Substitutions in a minibinder against complex I assembly factor 6

The target is NADH dehydrogenase (ubiquinone) complex I, assembly factor 6, from rosids, or possibly one domain of it.

Target sequence: MNGASSSLRTAFSYCVQQVRNYDYHHYLCLLELPPNIRKAAFALRAFNVETARAMDVASDPRIGLMRLLWWQEAIDKIYANKVIEHPAAQALSSVISENRISKGWLKRPVEARINDARREVTDIPETIEELEKYAEDTISTLLYMTLQAGGIRSTAADHAASHAGKASGLLLLLRSLPYHASRNRHFCYIPTEVAAKHGLLVKEGGRFEIRLDSRESLCNAVFDMASVANVHLQKARSLAGTVPTEARSVLLPAVPAQVFLDTLSRVHFDVFDPRLARGVLGISPVSYQLKLKWSSWRGKY

Starting binder sequence: MKKTFDTFEEAKAYVGDLIDNGEEIDLSEFEQDTPAVQVLALWGTGDPEMVLSKYPKESREKYLKAYEEQKASK

Predicted complex (target, then binder):
Amino acid sequence: MNGASSSLRTAFSYCVQQVRNYDYHHYLCLLELPPNIRKAAFALRAFNVETARAMDVASDPRIGLMRLLWWQEAIDKIYANKVIEHPAAQALSSVISENRISKGWLKRPVEARINDARREVTDIPETIEELEKYAEDTISTLLYMTLQAGGIRSTAADHAASHAGKASGLLLLLRSLPYHASRNRHFCYIPTEVAAKHGLLVKEGGRFEIRLDSRESLCNAVFDMASVANVHLQKARSLAGTVPTEARSVLLPAVPAQVFLDTLSRVHFDVFDPRLARGVLGISPVSYQLKLKWSSWRGKY
Amino acid sequence: MKKTFDTFEEAKAYVGDLIDNGEEIDLSEFEQDTPAVQVLALWGTGDPEMVLSKYPKESREKYLKAYEEQKASK
């Protein structure tokens, strides 16, 4: 009943469901991809869902870290053609056996998340540049690998993917701030250079902490970070004329990035405003779908 | 007064202009029970199987056929 082909179909179905359930606005982006790239993209995004959520689903941070370490080892097994009992890893193994996807790019999201998971509560990033690096390691790399899975070798596409991924990743960090604040997590996504600029950096007991109770100062800090994300987003779009036609659908994550920026602007950069949680990225699901479909239809991002 | 459209292409062009101009799409301003808007909604969804699964099987084939015919008319 479950042959190799049936087991593999089950693995890809699992990946589609994980992305649909936990990364819905990107699930819709992936549906716009050409068929020859789409399976690989679902496997890569399911991998992202698994590694991004490893700490969130664990009641104990050490269990979350163990799941990330498991993925680190799983990548080595995938490239060694060893048996793995996880559906997303099985789908990735199939994709990698058919496509030239860089092992180094696949390892970067896991390494970045392991490093983030090991941070002390007082070990806050100093600069926006550190967050840009994290965004590239966790999000831009997914775009690089999706291009590789499509056989797209273009410096322009890679350049646009770097910027689109940094924009998407920085905005994800801002969007997740209320969640982390509610859980008193050790990682704060406002770097100390930005926090200090807006009077949010507090020294207590020889440690630095970031105040999240000064609403106006927080909105100003969020504005500074969103401005950096917007620079990346607009740079990715300015490169569109040089990006090959076949690569443009891979860059569609620029669409939800713009949607979130627009919604964030409407609430005056208050990340705690409940309007941000309505629908998809703060707009109706049909409006999001139409915006995405319109961009895709025109071969734009 | 709710906006109506004779064809899917008219509805698509109207929405496309809103998007290109950076304007919001206010769905409450559209007459929802017209073929043009129903086909527009199906076109906009990236997951038409999920949307169509909520209709009887006979209706699914009809709407999919209408959707494909409206796409082909561009």
């Amino acid at each position: 009943m479950n042959g190799a082909s049936s087991s593999l179909r089950t693995a890809f179905s699992y990946c589609v469901q994980q992305v649909r359930n936990y990364d819905y606005h990107h699930y819709l982006c992936l549906l716009e991809l050409p068929p020859n790239i789409r399976k690989a993209a679902f496997a890569l995004r399911a991998f992202n869902v698994e590694t991004a959520r490893a700490m969130d689903v664990a009641s104990d941070p050490r269990i979350g870290l163990m799941r990330l370490l498991w993925w680190q080892e799983a990548i080595d097994k995938i490239y060694a053609n060893k048996v793995i009992e996880h559906p997303a890893a099985q789908a990735l193994s199939s994709v990698i056996s058919e496509n030239r996807i860089s092992k180094g790019w696949l390892k970067r999201p896991v390494e970045a998340r392991i490093n983030d998971a090991r941070r002390e509560v007082t070990d806050i990033p100093e600069t926006i540049e550190e967050l840009e690096k994290y965004a590239e390691d966790t999000i831009s790399t997914l775009l690089y690998m999706t291009l590789q899975a499509g056989g797209i070798r273009s410096t322009a596409a890679d350049h646009a993917a770097s910027h689109a991924g940094k924009a998407s990743g920085l905005l994800l960090l801002l969007r997740s701030l209320p969640y982390h604040a509610s859980r008193n997590r050790h990682f704060c996504y406002i770097p100390t250079e930005v926090a200090a600029k807006h009077g949010l950096l507090v020294k207590e007991g020889g440690r630095f902490e970031i105040r999240l109770d000064s609403r106006e100062s927080l909105c100003n800090a969020v504005f500074d970070m969103a401005s950096v994300a917007n620079v990346h987003l607009q740079k990715a779009r300015s490169l569109a004329g040089t990006v090959p036609t076949e690569a443009r659908s891979v860059l569609l994550p620029a669409v939800p990035a713009q949607v979130f920026l627009d919604t964030l602007s409407r609430v005056h950069f208050d990340v705690f405003d409940p309007r941000l949680a309505r629908g998809v990225l703060g707009i109706s699901p049909v409006s999001y779908q139409l915006k995405l479909k319109w961009s895709s239809w025109r071969g734009k991002y | 007064m709710k906006k109506t459209f004779d064809t899917f292409e008219e509805a698509k062009a109207y929405v496309g202009d809103l998007i290109d101009n950076g304007e919001e799409i206010d769905l409450s301003e559209f007459e929802q029970d017209t073929p043009a808007v129903q086909v527009l909604a199906l076109w906009g969804t990236g997951d038409p199987e999920m949307v169509l699964s909520k209709y009887p099987k006979e209706s699914r084939e009809k709407y999919l056929k209408a959707y494909e015919e409206q796409k082909a008319s561009k």

All structures and outcomes here reflect how a prediction model sees the interface; none is measured.

1. K12F+K74N is computed to be unfavorable. In the starting design, binder Lys12 lies against target Trp294, and binder Lys74 against target Trp297. Lysine can suit an indole ring, offering both a flexible hydrocarbon stem and a positive charge. The mutant cannot be placed reliably on the target, and neither substitution can be blamed alone. The starting design remains the current lead.

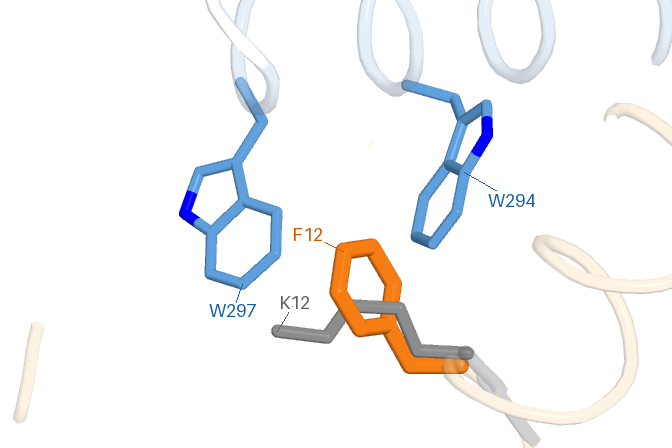
K12F beside target Trp294 and Trp297, with the old side chain gray, the new one orange and target residues blue. Only one of the repeated predictions is pictured each time, with dashes for its possible hydrogen bonds; the text follows the consensus of the predictions, so the two can differ.

2. M50A leaves predicted affinity essentially unchanged and is not kept. Met50, in binder helix 3, only grazes target Tyr24, so shortening it may cost little. The mutant's placement is uncertain, which makes this reading tentative.

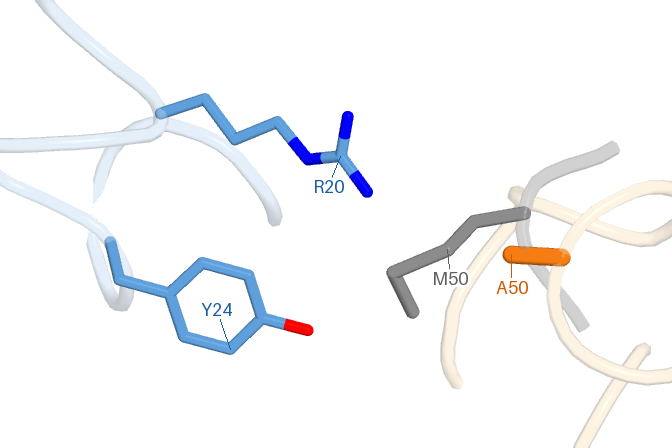
M50A laid onto the earlier design's pose, with target Arg20 and Tyr24.

3. V15S+P56S is predicted to stabilize the complex and becomes the current lead. In binder helix 1, Val15 rests on target Leu290, whereas the smaller, polar serine makes no lasting contact. Binder Ile19 now reaches Leu290 and binder Glu24 meets target Ile283, while binder Asp20 stops packing against target Trp294. Loop position 56 has no steady target partner before or after. The shifted contacts may help, but credit cannot be divided between the substitutions.

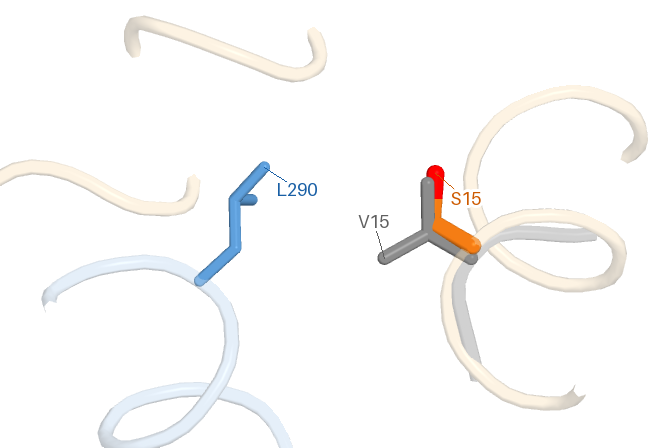
V15S with target Leu290.

4. M50L gives a large predicted gain and is carried forward. Binder Met50 only brushes target Tyr24 and Gln289, but leucine settles against target Pro285 and Val286. Binder Thr45 also picks up target Gln289, although binder Ile19 leaves target Leu290. The branched leucine plausibly fits this nonpolar patch better than the more flexible methionine does in this background.

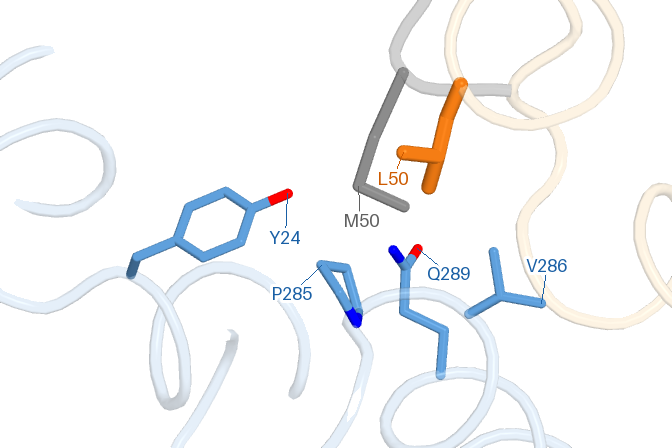
M50L with target Tyr24, Pro285, Val286 and Gln289.

5. With A41L+L50M, predicted affinity falls sharply, so the current lead stands. In binder helix 2, Ala41 skims target Val286, and the larger leucine adds only a glancing contact with target Leu290. Meanwhile, binder position 50 trades its packing against target Pro285 and Val286 for a faint touch on Gln289. Either the added bulk or the lost packing could be responsible.

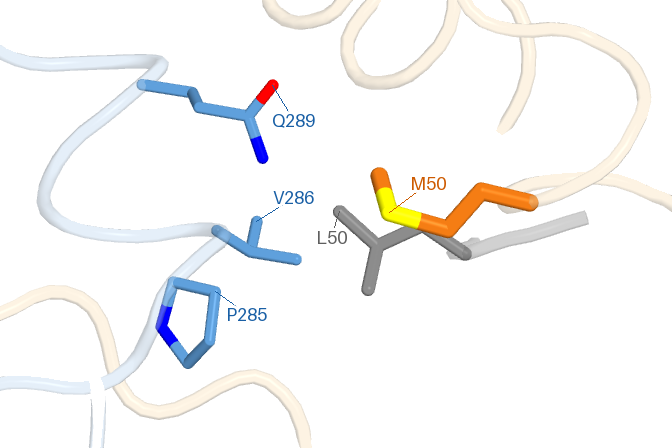
L50M with target Pro285, Val286 and Gln289.

6. S53P is a predicted loss and is dropped. Neither residue at binder position 53 engages the target steadily, so contacts do not explain the result. The position lies in helix 3, which proline may disturb because it lacks a backbone amide hydrogen.

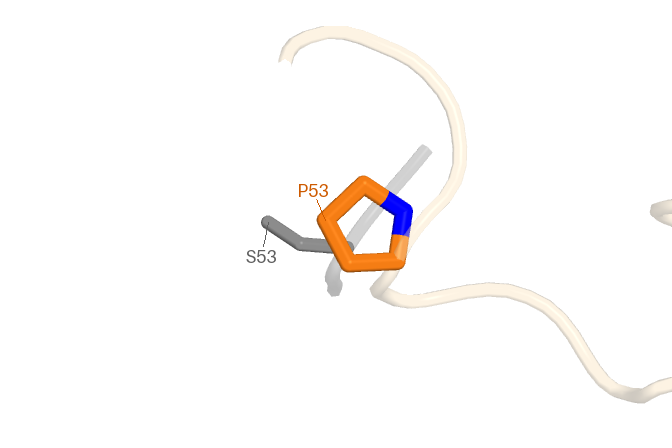
S53P, with no target residue near enough to be drawn.

7. A41L alone is computed to be strongly unfavorable and is set aside. Binder Leu41 again makes only marginal contact with target Val286 and Leu290, and binder Trp43 loses its packing against Leu290. The substitution therefore carries a penalty even with binder Leu50 intact, perhaps because its bulk fits poorly among its present neighbors.

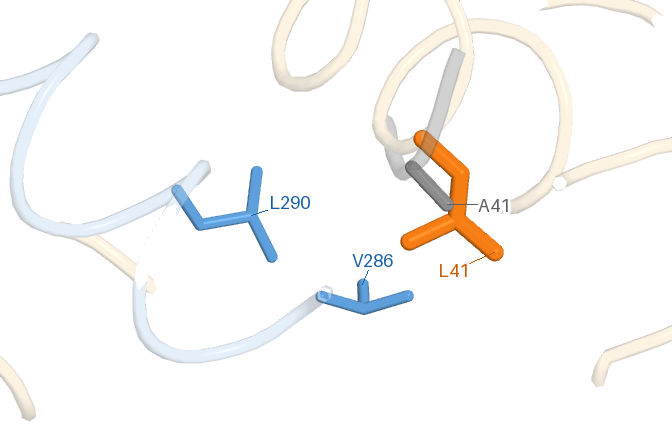
A41L with target Val286 and Leu290.

8. S15V+A41L is computed to be favorable, and both substitutions enter the current lead. Binder position 15 has no lasting target contact as either serine or valine. As in mutant 7, binder Leu41 grazes target Val286 and Leu290, and binder Trp43 comes off Leu290. The two mutants differ only at position 15, so restoring valine is what turns a large predicted loss into a gain. Interface contacts do not show why; Val15 and Leu41 may pack more compatibly within the binder. A substitution's value can depend on the rest of the sequence.

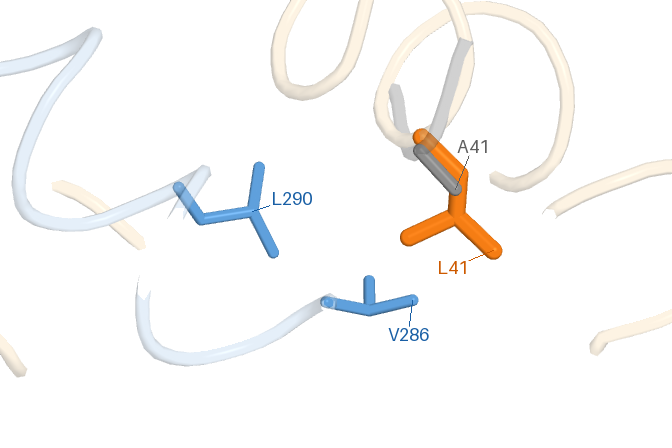
A41L in the double mutant, with target Val286 and Leu290.

9. K12H is predicted to destabilize the complex and is not adopted. Histidine at this binder helix 1 position lies against target Trp294 and Trp297, just as lysine does, and binder Trp43 even regains target Leu290. The contacts alone thus give no reason for the loss. One possibility is that the indole rings prefer lysine's positive charge to a mostly neutral histidine.

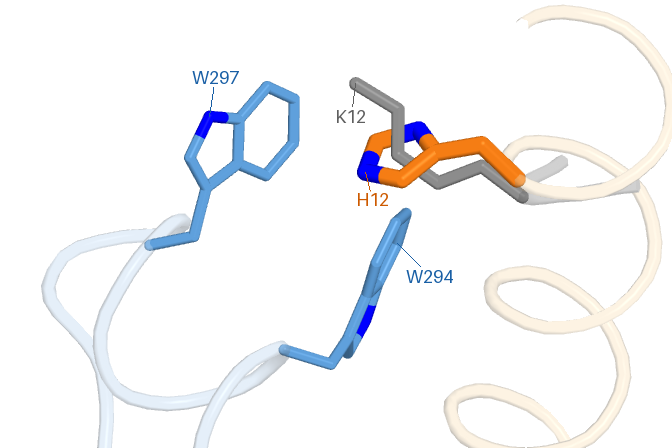
K12H with target Trp294 and Trp297.

10. L40Q+L41I brings a large predicted loss and is discarded. In binder helix 2, Leu40 sits against target Leu290, while Leu41 lightly touches target Val286 and Leu290. No dependable bound arrangement emerges for the mutant. Polar glutamine may spoil a hydrophobic contact, and beta-branched isoleucine may fit the helix less well, but their effects cannot be separated.

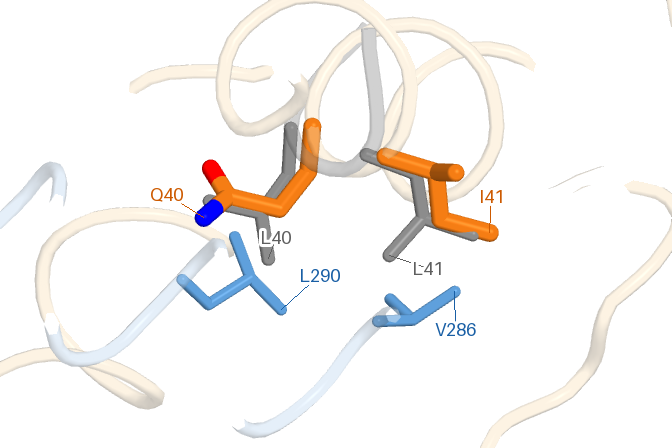
L40Q+L41I with target Val286 and Leu290.

11. Predicted affinity falls steeply with W43V, so tryptophan stays. From binder helix 2, Trp43 spans target Lys293, Trp294 and Trp297, whereas valine reaches only Trp297. This single substitution suggests that a broad ring is needed to cover the lysine stem and both aromatic side chains.

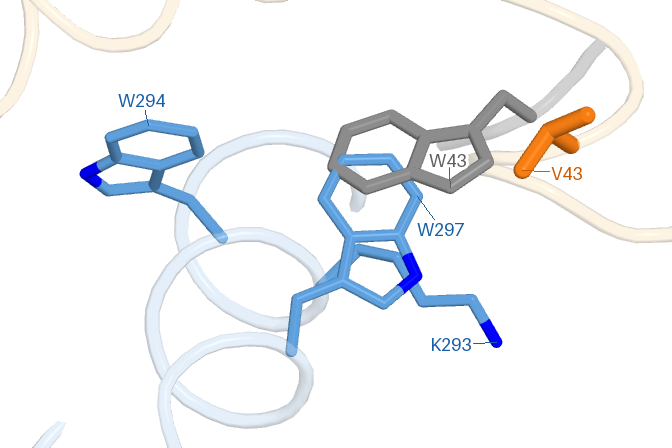
W43V with target Lys293, Trp294 and Trp297.

12. W43F+G44I is predicted to destabilize the complex greatly and is rejected. Binder Phe43, like valine, keeps only target Trp297. Binder Gly44 scarcely meets target Gln289, Leu290 and Lys293, while isoleucine presses against them all and makes a backbone hydrogen bond to Gln289. Binder Val15 and Ile19 gain target Leu290, and binder Leu40 gains Trp297. However, binder Thr45 and Leu50 lose target Val286, and Thr45 also loses Gln289. The new contacts apparently fail to replace the old, though neither substitution is tested alone.

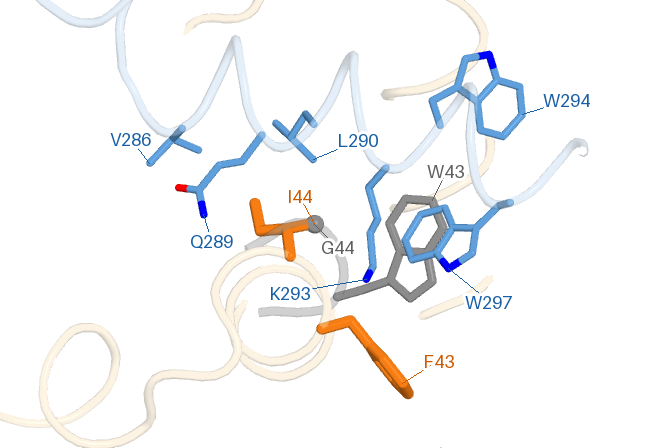
W43F+G44I with target Val286, Gln289, Leu290, Lys293, Trp294 and Trp297.

13. L50M is computed to be roughly neutral, and the current lead keeps leucine. Binder Leu50 rests on target Val286, while methionine only brushes Val286 and Gln289. Leucine's advantage in mutant 4 thus seems to depend on context, possibly because it no longer packs against target Pro285 here.

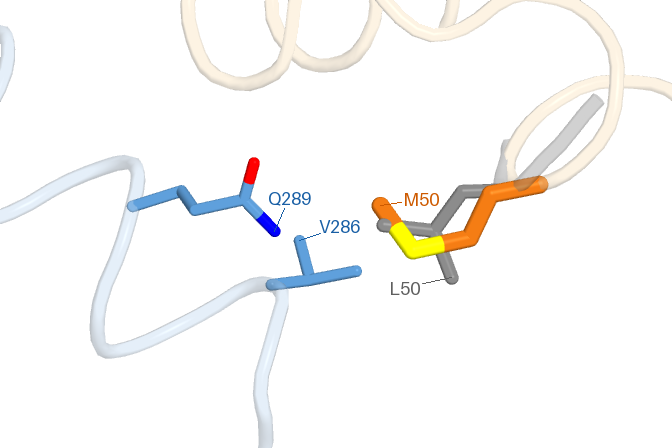
L50M with target Val286 and Gln289.

14. G44M+T45S is computed to be highly unfavorable and is not retained. In place of glycine's light contacts, binder Met44 lies against target Val286 and Leu290. Binder Thr45 packs against target Val286 and Gln289, but serine, lacking its methyl group, merely grazes Gln289. Binder Val15 and Ile19 gain Leu290, while binder Trp43 loses target Trp294 and binder Leu50 loses Val286. The resemblance to mutant 12 suggests that bulk at position 44 shifts the binder, although both mutants carry a second substitution.

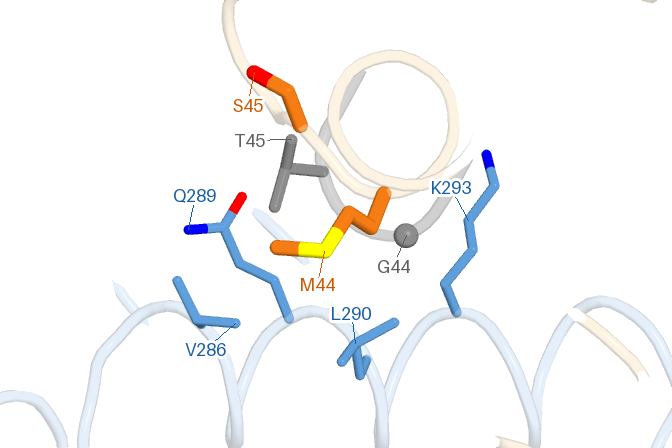
G44M+T45S with target Val286, Gln289, Leu290 and Lys293.

The best design overall is mutant 8, a large predicted gain over the start, with a confidently modelled interface. Because position 15 returns to valine, its net substitutions are A41L+M50L+P56S.

Final binder sequence: MKKTFDTFEEAKAYVGDLIDNGEEIDLSEFEQDTPAVQVLLLWGTGDPELVLSKYSKESREKYLKAYEEQKASK

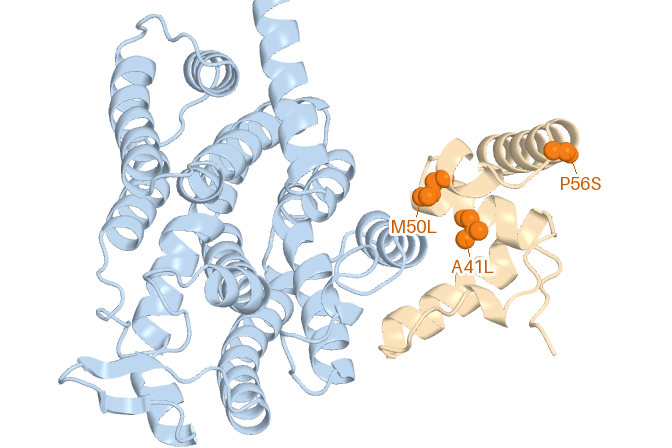
The final complex, with the target pale blue, the binder pale orange and side chains that differ from the start as orange spheres.

Against this target, the predictions favor a broad aromatic side chain, tryptophan, at binder position 43 and lysine at 12, both facing target Trp294 and Trp297. They favor nonpolar packing on target Val286, supplied by binder Leu27, Thr45 and Leu50, though methionine at 50 does about as well in the final background. Binder Ile19, Ile25 and Leu40 extend that packing over target Leu290, Lys291 and Trp294. The modelled interface also pairs binder Asp20 and Glu24 with target Arg298 and Arg266, respectively, in salt bridges that no mutant tests. Finally, the predictions favor accompanying binder Leu41 with Val15 rather than serine and avoiding proline at 53. Less certainly, since the evidence comes from double mutants, they favor keeping position 44 small and position 40 hydrophobic.